Student: What are we starting from, and how does it sit on the target?

Tutor: The binder is a nanobody, and the target is a DNA-binding protein from Fusobacterium, possibly just one domain of it. All structures and binding effects here are predictions and may be mistaken.

Target: MVNIQNPTELYILKRLKELSEEDQLLAEEMVRSLGEWCRVEEVASYLKKSTRSIYQRIANDEIISRHYGNSVIIFTRSLIFILEKRENWKRSK

Starting design: EVQLVESGGGLVQAGESLRLSCAASGSISSLILFGWYRQPPGKQREGVAAISTSDKAKYAESVKGRFAISKANAKNTVYLQMNSLRPEDTAVYYCKVSNLSTAYWGQGTQVTVSS

Backbone model:
């Protein structure tokens, strides 16, 4: 489904095939919420980030995007690589 | 703020079963992943099983067919049914839950399987 347009996209797609079990589930949950491709405003709302920050990620080639008509759409699974996850150890103590 | 309470560990003989429970409380509405990890003696912690809010589950190869993860949403509790236990399943088992930004870990429960 994704036509590779540059080496950065190839790298992202390769890393997607190597996700851990946990990250595979996370990517699948994002797709269930947003679809395989989604709009920038949907990503911004979902991640609780500004649309400006999402466009910066696109400009930095951190995620896969395409123009579809007059819209920019994002390959949802590639969002896994821009999540800012923290671990809170000892919270149950 | 999420609090986790684990239970169900203990000492059993090879071939027996145990069920681990992990009750989550606090700010739990945003949680999307629920899982169990284990740390065998002298080894690094490893993933055992995970389940999503849509009830999709994944397992480590070493436990497929023997372990089953499930959730009781009304109780905000995640279970790990461990059947056909082997001595190599001996470990401290940890519950882990997460949303998009934060993961929370339980304190762990000891499972010991004697031969």
């Amino acid at each position: 489904m994704v036509n590779i347009q540059n080496p950065t996209e190839l790298y992202i797609l390769k890393r997607l095939k190597e996700l851990s079990e946990e990250d595979q589930l996370l990517a699948e949950e994002m797709v269930r919420s947003l679809g395989e491709w989604c709009r920038v405003e949907e990503v911004a709302s979902y991640l609780k980030k500004s649309t400006r920050s999402i466009y910066q990620r696109i400009a930095n080639d951190e995620i896969i995007s395409r123009h579809y008509g007059n819209s920019v759409i994002i390959f949802t699974r590639s969002l896994i690589f821009i999540l800012e996850k923290r671990e809170n150890w000892k919270r149950s103590k | 703020e999420v609090q986790l309470v684990e239970s169900g560990g203990g000492l059993v003989q090879a071939g027996e079963s145990l069920r681990l429970s992990c009750a989550a409380s606090g700010s739990i509405s945003s949680l999307i992943l629920f899982g169990w990890y284990r740390q065998p003696p002298g080894k690094q912690r490893e993933g055992v099983a995970a389940i999503s809010t849509s009830d999709k589950a994944k397992y480590a190869e070493s436990v497929k067919g023997r372990f089953a993860i499930s959730k009781a949403n009304a109780k905000n509790t995640v279970y790990l049914q461990m059947n056909s236990l082997r001595p190599e399943d001996t470990a401290v088992y940890y519950c882990k839950v997460s949303n998009l930004s934060t993961a929370y870990w339980g304190q762990g429960t000891q499972v010991t399987v004697s031969s």

Numbering runs sequentially along each chain, with no antibody scheme. The binder's CDR1 and CDR2 loops lie against a target helix that includes E21, E22, L25, L26 and E29. Its CDR3 pairs backbone to backbone with the target strand at R86 and N88, while framework residues R45 and W105 rest on target W89.

Student: What does A103G do? The binder's A103 pairs with that strand and touches target E87.

Tutor: Predicted binding is essentially unchanged, so we keep the starting design. Glycine loses the E87 contact but retains the backbone hydrogen bonds, which suggests the methyl group contributes little.

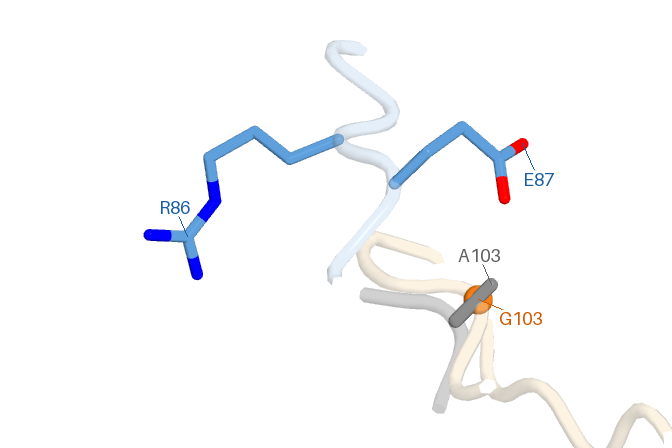
A103G beside target R86 and E87, with the old side chain in gray, the new one in orange and target residues in blue. Only one of the repeated predictions is pictured each time, with dashes for its possible hydrogen bonds; some don't hold up in repeat predictions, and the text doesn't count them.

Student: And L100F, where the CDR3 leucine leans on target Y46?

Tutor: Computed binding goes down sharply, and the substitution is dropped. The ring reaches target L26, M30, Y46, L47 and L83, while binder A103 loses touch with E87. Such hydrophobic company would normally suit phenylalanine, so the contacts don't explain the result.

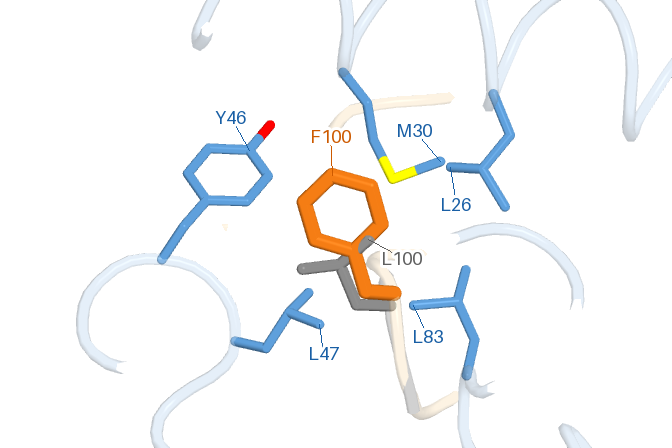
L100F with target L26, M30, Y46, L47 and L83.

Student: In CDR2, S52 and S54 both hydrogen-bond to target E29, and S54 also touches R32. What about S52L+S54G?

Tutor: That scores below the starting design. The leucine lies against target L25 and E29, the glycine makes no lasting contact, and binder T53 also loses its bond to E29. Leaving that carboxylate without its hydroxyl partners may be the cost, though we can't divide it between the substitutions.

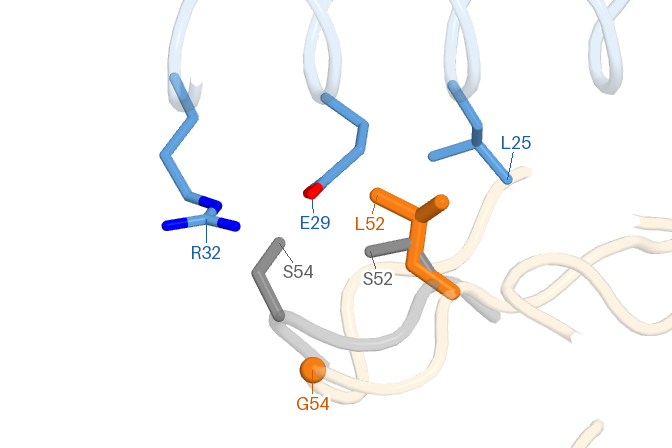
S52L+S54G with target L25, E29 and R32.

Student: How does K58F+T102L fare? Binder K58 lies along target E21, Q24 and L25, hydrogen-bonding to Q24, and T102 touches N88.

Tutor: Predicted binding is much weaker, and the binder has no reliable placement from which to read contacts. Both substitutions put greasy side chains beside polar residues, which could be unfavorable, but either might be responsible.

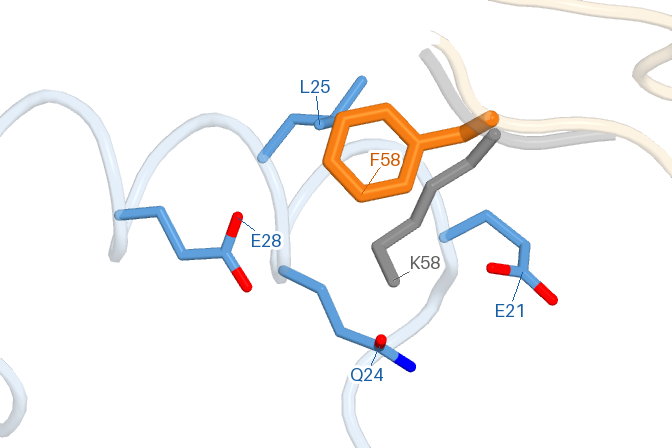
K58F, laid onto the earlier design's pose, with target E21, Q24, L25 and E28.

Student: In CDR1, L33 sits against target E22, L25 and L26. What happens with L33V?

Tutor: Predicted binding is improved, and this becomes the working design. Valine keeps the same neighbors, but the surroundings shift. Binder A50 now meets target E21 and E22, and K58 gains a salt bridge to E28, while the hydrogen bonds from K58 to Q24 and T53 to E29 disappear. The shorter side chain probably lets the binder settle differently against the helix.

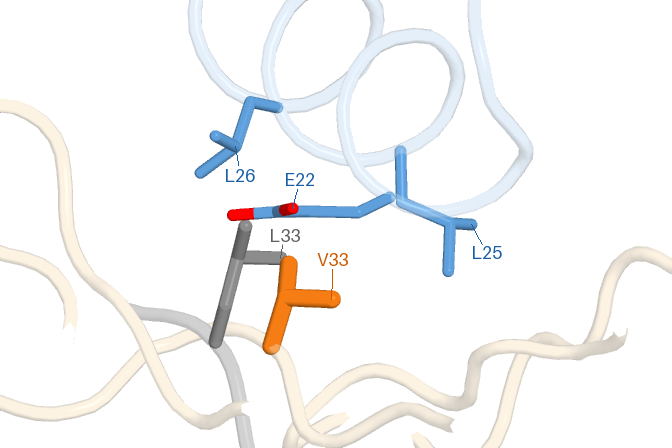
L33V with target E22, L25 and L26.

Student: With binder A50 now against those glutamates, what does A50Q do?

Tutor: It scores below the working design. Glutamine only grazes target E21, E22 and L25. Binder T53 regains its bond to E29, but the K58 salt bridge is lost, along with a bond from binder A60's backbone to E21. The extra length may disturb the close fit that alanine allows.

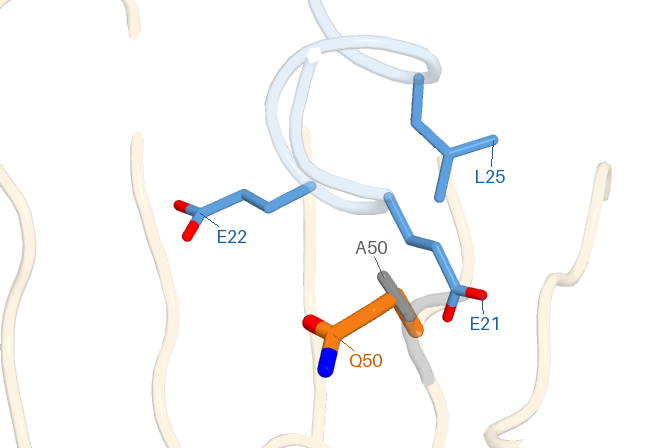
A50Q with target E21, E22 and L25.

Student: Binder Y59 only brushes target E21. How about Y59L?

Tutor: Computed binding holds about level, and we keep tyrosine. Leucine is just as peripheral. Binder S52 loses contact with target L25, and K56 loses a salt bridge to E28, apparently at little cost.

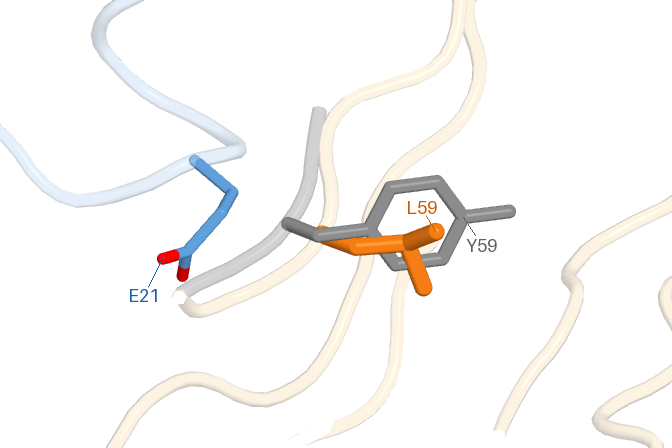
Y59L beside target E21.

Student: And Y59E+T102E? Besides that light touch at 59, binder T102 now merely skims target K85, R86 and N88.

Tutor: Predicted binding is about the same, so the working design stands. Neither glutamate engages the target closely, and E102 forms no salt bridge despite the basic residues nearby. Both side chains seem too marginal here for the added charges to matter much.

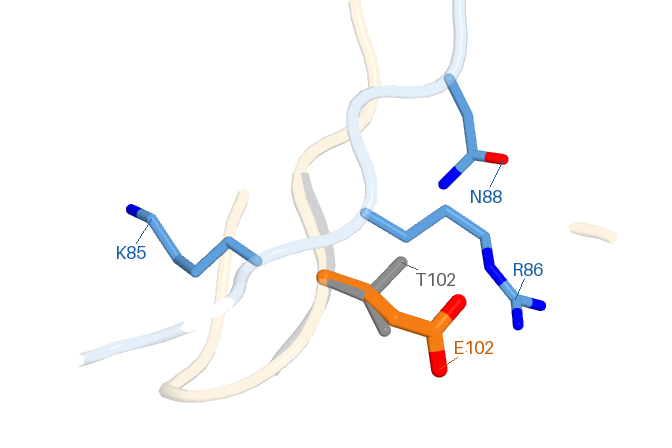
T102E with target K85, R86 and N88.

Student: What about A50K, replacing the alanine against target E21 and E22?

Tutor: Predicted binding is greatly reduced. Lysine does form a salt bridge with E21, but binder K58 loses its bridge to E28, A60 its bond to E21, and K96 its packing against E22. As with glutamine, a long side chain seems to upset the surrounding fit, and complementary charge doesn't make up for it.

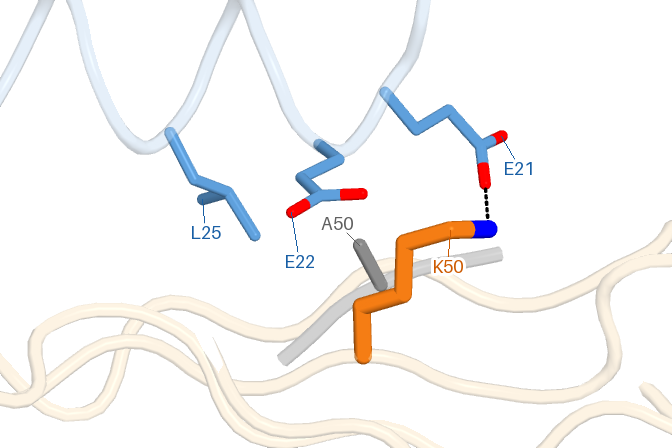
A50K with target E21, E22 and L25.

Student: Binder K58 runs along target E21, Q24 and L25 and pairs with E28. What does K58N give?

Tutor: Computed binding goes down, so lysine stays. Asparagine still touches E21 and L25, and it hydrogen-bonds to Q24 and the backbone of E21. The salt bridge is gone, however, which suggests that lysine's reach and charge are worth more than those bonds.

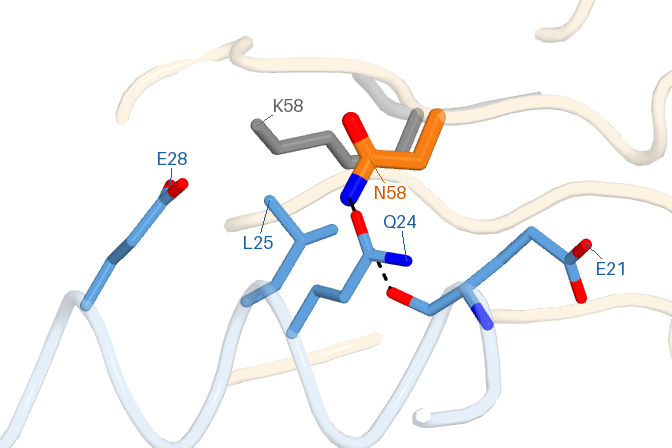
K58N with target E21, Q24, L25 and E28.

Student: What about V33D+A50S? The valine contacts target E22, L25 and L26, and the alanine E21 and E22.

Tutor: That design scores far below the working design and yields no trustworthy arrangement of the complex. An aspartate between leucines and beside a glutamate would plausibly suffer both burial and repulsion, but the serine's share is unknown.

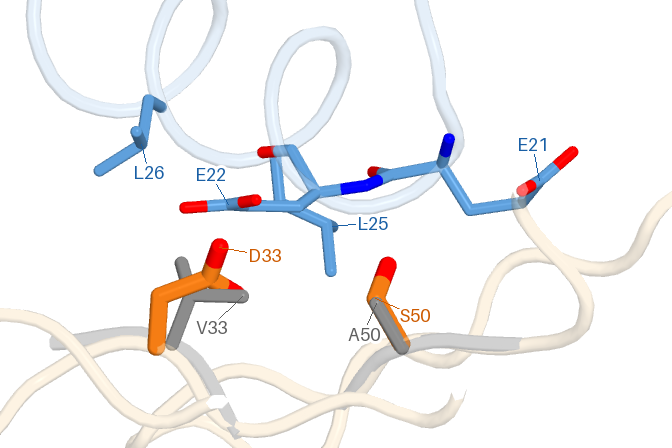
V33D+A50S, laid onto the earlier design's pose, with target E21, E22, L25 and L26.

Student: In CDR3, Y104 rests on target N88. What comes of Y104F?

Tutor: Predicted binding is effectively unchanged, and tyrosine is retained. Phenylalanine rests on N88 too, so the hydroxyl appears dispensable.

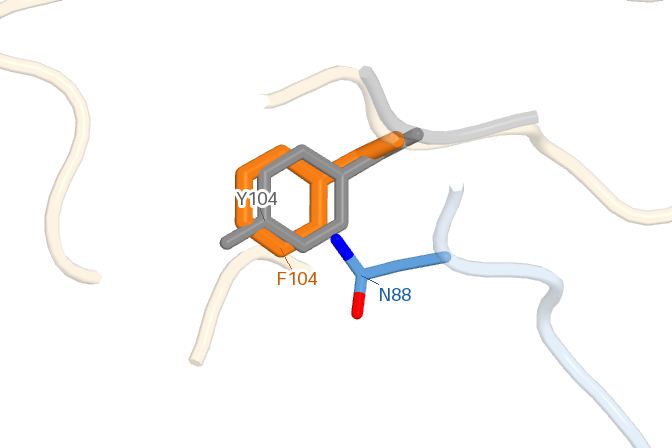
Y104F beside target N88.

Student: And S52H+A103M? Binder S52 now touches target L25, while A103 makes backbone bonds with R86 and N88.

Tutor: It scores about level with the working design and isn't adopted. Histidine keeps the L25 contact and adds a hydrogen bond to E29. Methionine touches target K85, but the strand bonds at 103 vanish, as do binder W105's backbone bond to N88 and R45's contact with W89. Gains and losses may be cancelling.

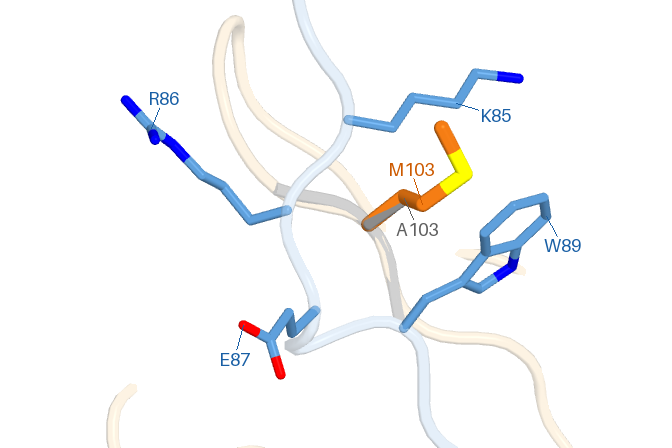
A103M with target K85, R86, E87 and W89.

Student: What does L100F do in the working design, where the leucine touches target L26, M30 and Y46?

Tutor: Predicted binding is stronger, making this the new working design. The ring contacts those residues plus E29, L47 and L83, plausibly filling a largely hydrophobic hollow.

Student: Yet it scored far below the starting design earlier. What differs?

Tutor: Only L33V. Binder positions 33 and 100 both touch target L26 here, so the smaller valine may permit a seating that accommodates the ring. That is an inference, since the ring's contacts are much alike in both designs.

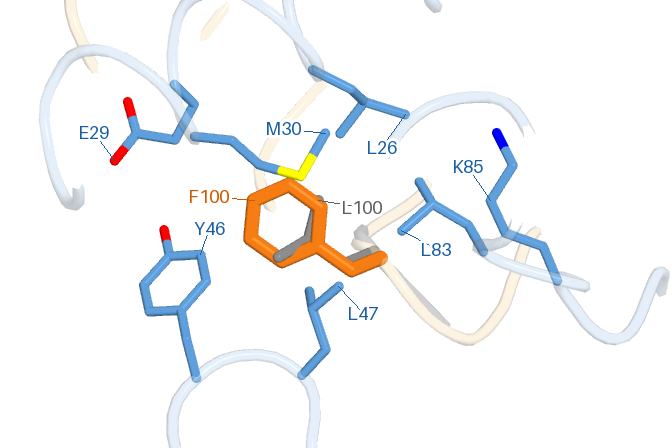
L100F with target L26, E29, M30, Y46, L47, L83 and K85.

Student: Binder I32 lies on target L26 and E29, and Y104 on N88. How does I32S+Y104L turn out?

Tutor: Computed binding goes down steeply, so both are discarded. Serine has no stable contact with the target. Leucine still touches N88, but binder W105 loses its hydrogen bonds to E87 and N88, and K96 its salt bridge to E87. Lost hydrophobic cover on the helix, a loosened strand, or both could account for it.

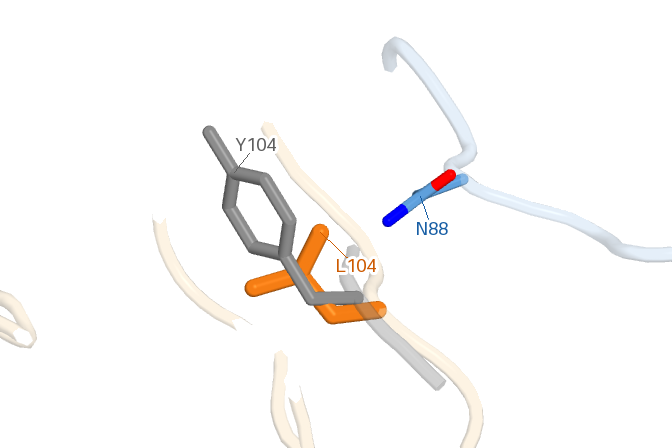
Y104L beside target N88.

Student: What about S101F+A103G? Binder S101 pairs with the backbone of target R86, and A103 with R86 and N88.

Tutor: Predicted binding is improved, and both substitutions are carried forward. The backbone bonds survive, and F101 adds packing against target L47 and K48. That new surface is a plausible source of the gain, since A103G alone was neutral in the starting design. Still, neither appears singly in this background, and glycine's flexibility might help the ring fit.

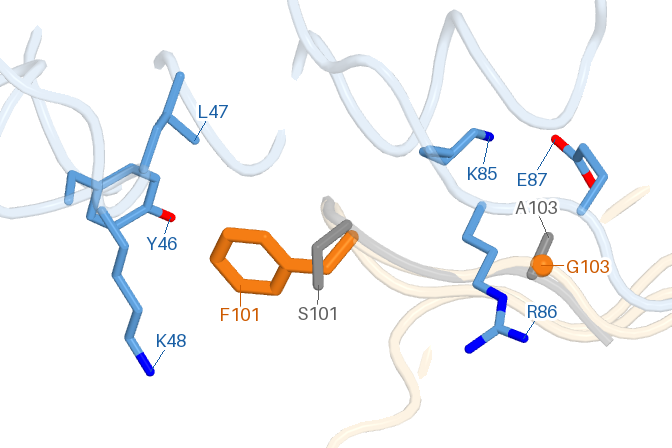
S101F+A103G with target Y46, L47, K48, K85, R86 and E87.

Student: Which design is best overall?

Tutor: The one carrying L33V+L100F+S101F+A103G. Its predicted binding is far stronger than the starting design's, and its interface is modelled with confidence.

Final design: EVQLVESGGGLVQAGESLRLSCAASGSISSLIVFGWYRQPPGKQREGVAAISTSDKAKYAESVKGRFAISKANAKNTVYLQMNSLRPEDTAVYYCKVSNFFTGYWGQGTQVTVSS

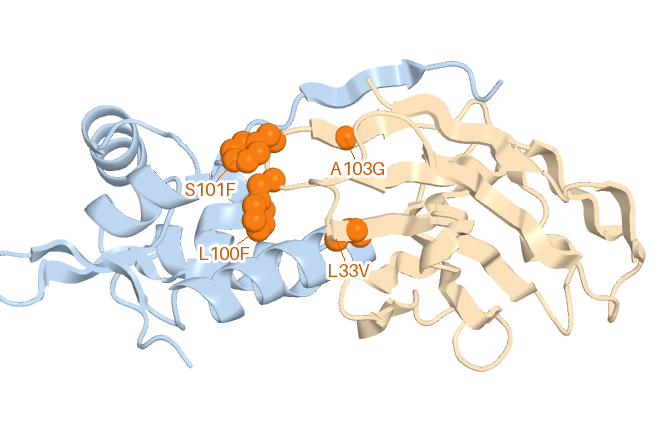
The whole final complex, with the target in pale blue, the binder in pale orange and the side chains that differ from the start as orange spheres.

Student: So what does this target want from a binder?

Tutor: The predictions favor hydrophobic cover over target L25 and L26, supplied by binder I32 and a compact V33. With that valine present, they favor phenylalanine at 100, reaching toward target M30, Y46, L47 and L83. Phenylalanine at 101, paired with glycine at 103, extends the cover to L47 and K48.

Along the helix's acidic residues, they favor a small alanine at binder position 50 and lysine at 58 to reach target E28. The best design also keeps binder K96 paired with target E22 and E87, CDR3's backbone bonded to the strand, and W105 on target W89. Either tyrosine or phenylalanine serves at 104, while 59 is tolerant.

They disfavor long side chains at 50, asparagine at 58, and phenylalanine at 100 while 33 is still leucine. Polar replacements at 32 or 33 also look risky, though that evidence comes only from paired substitutions.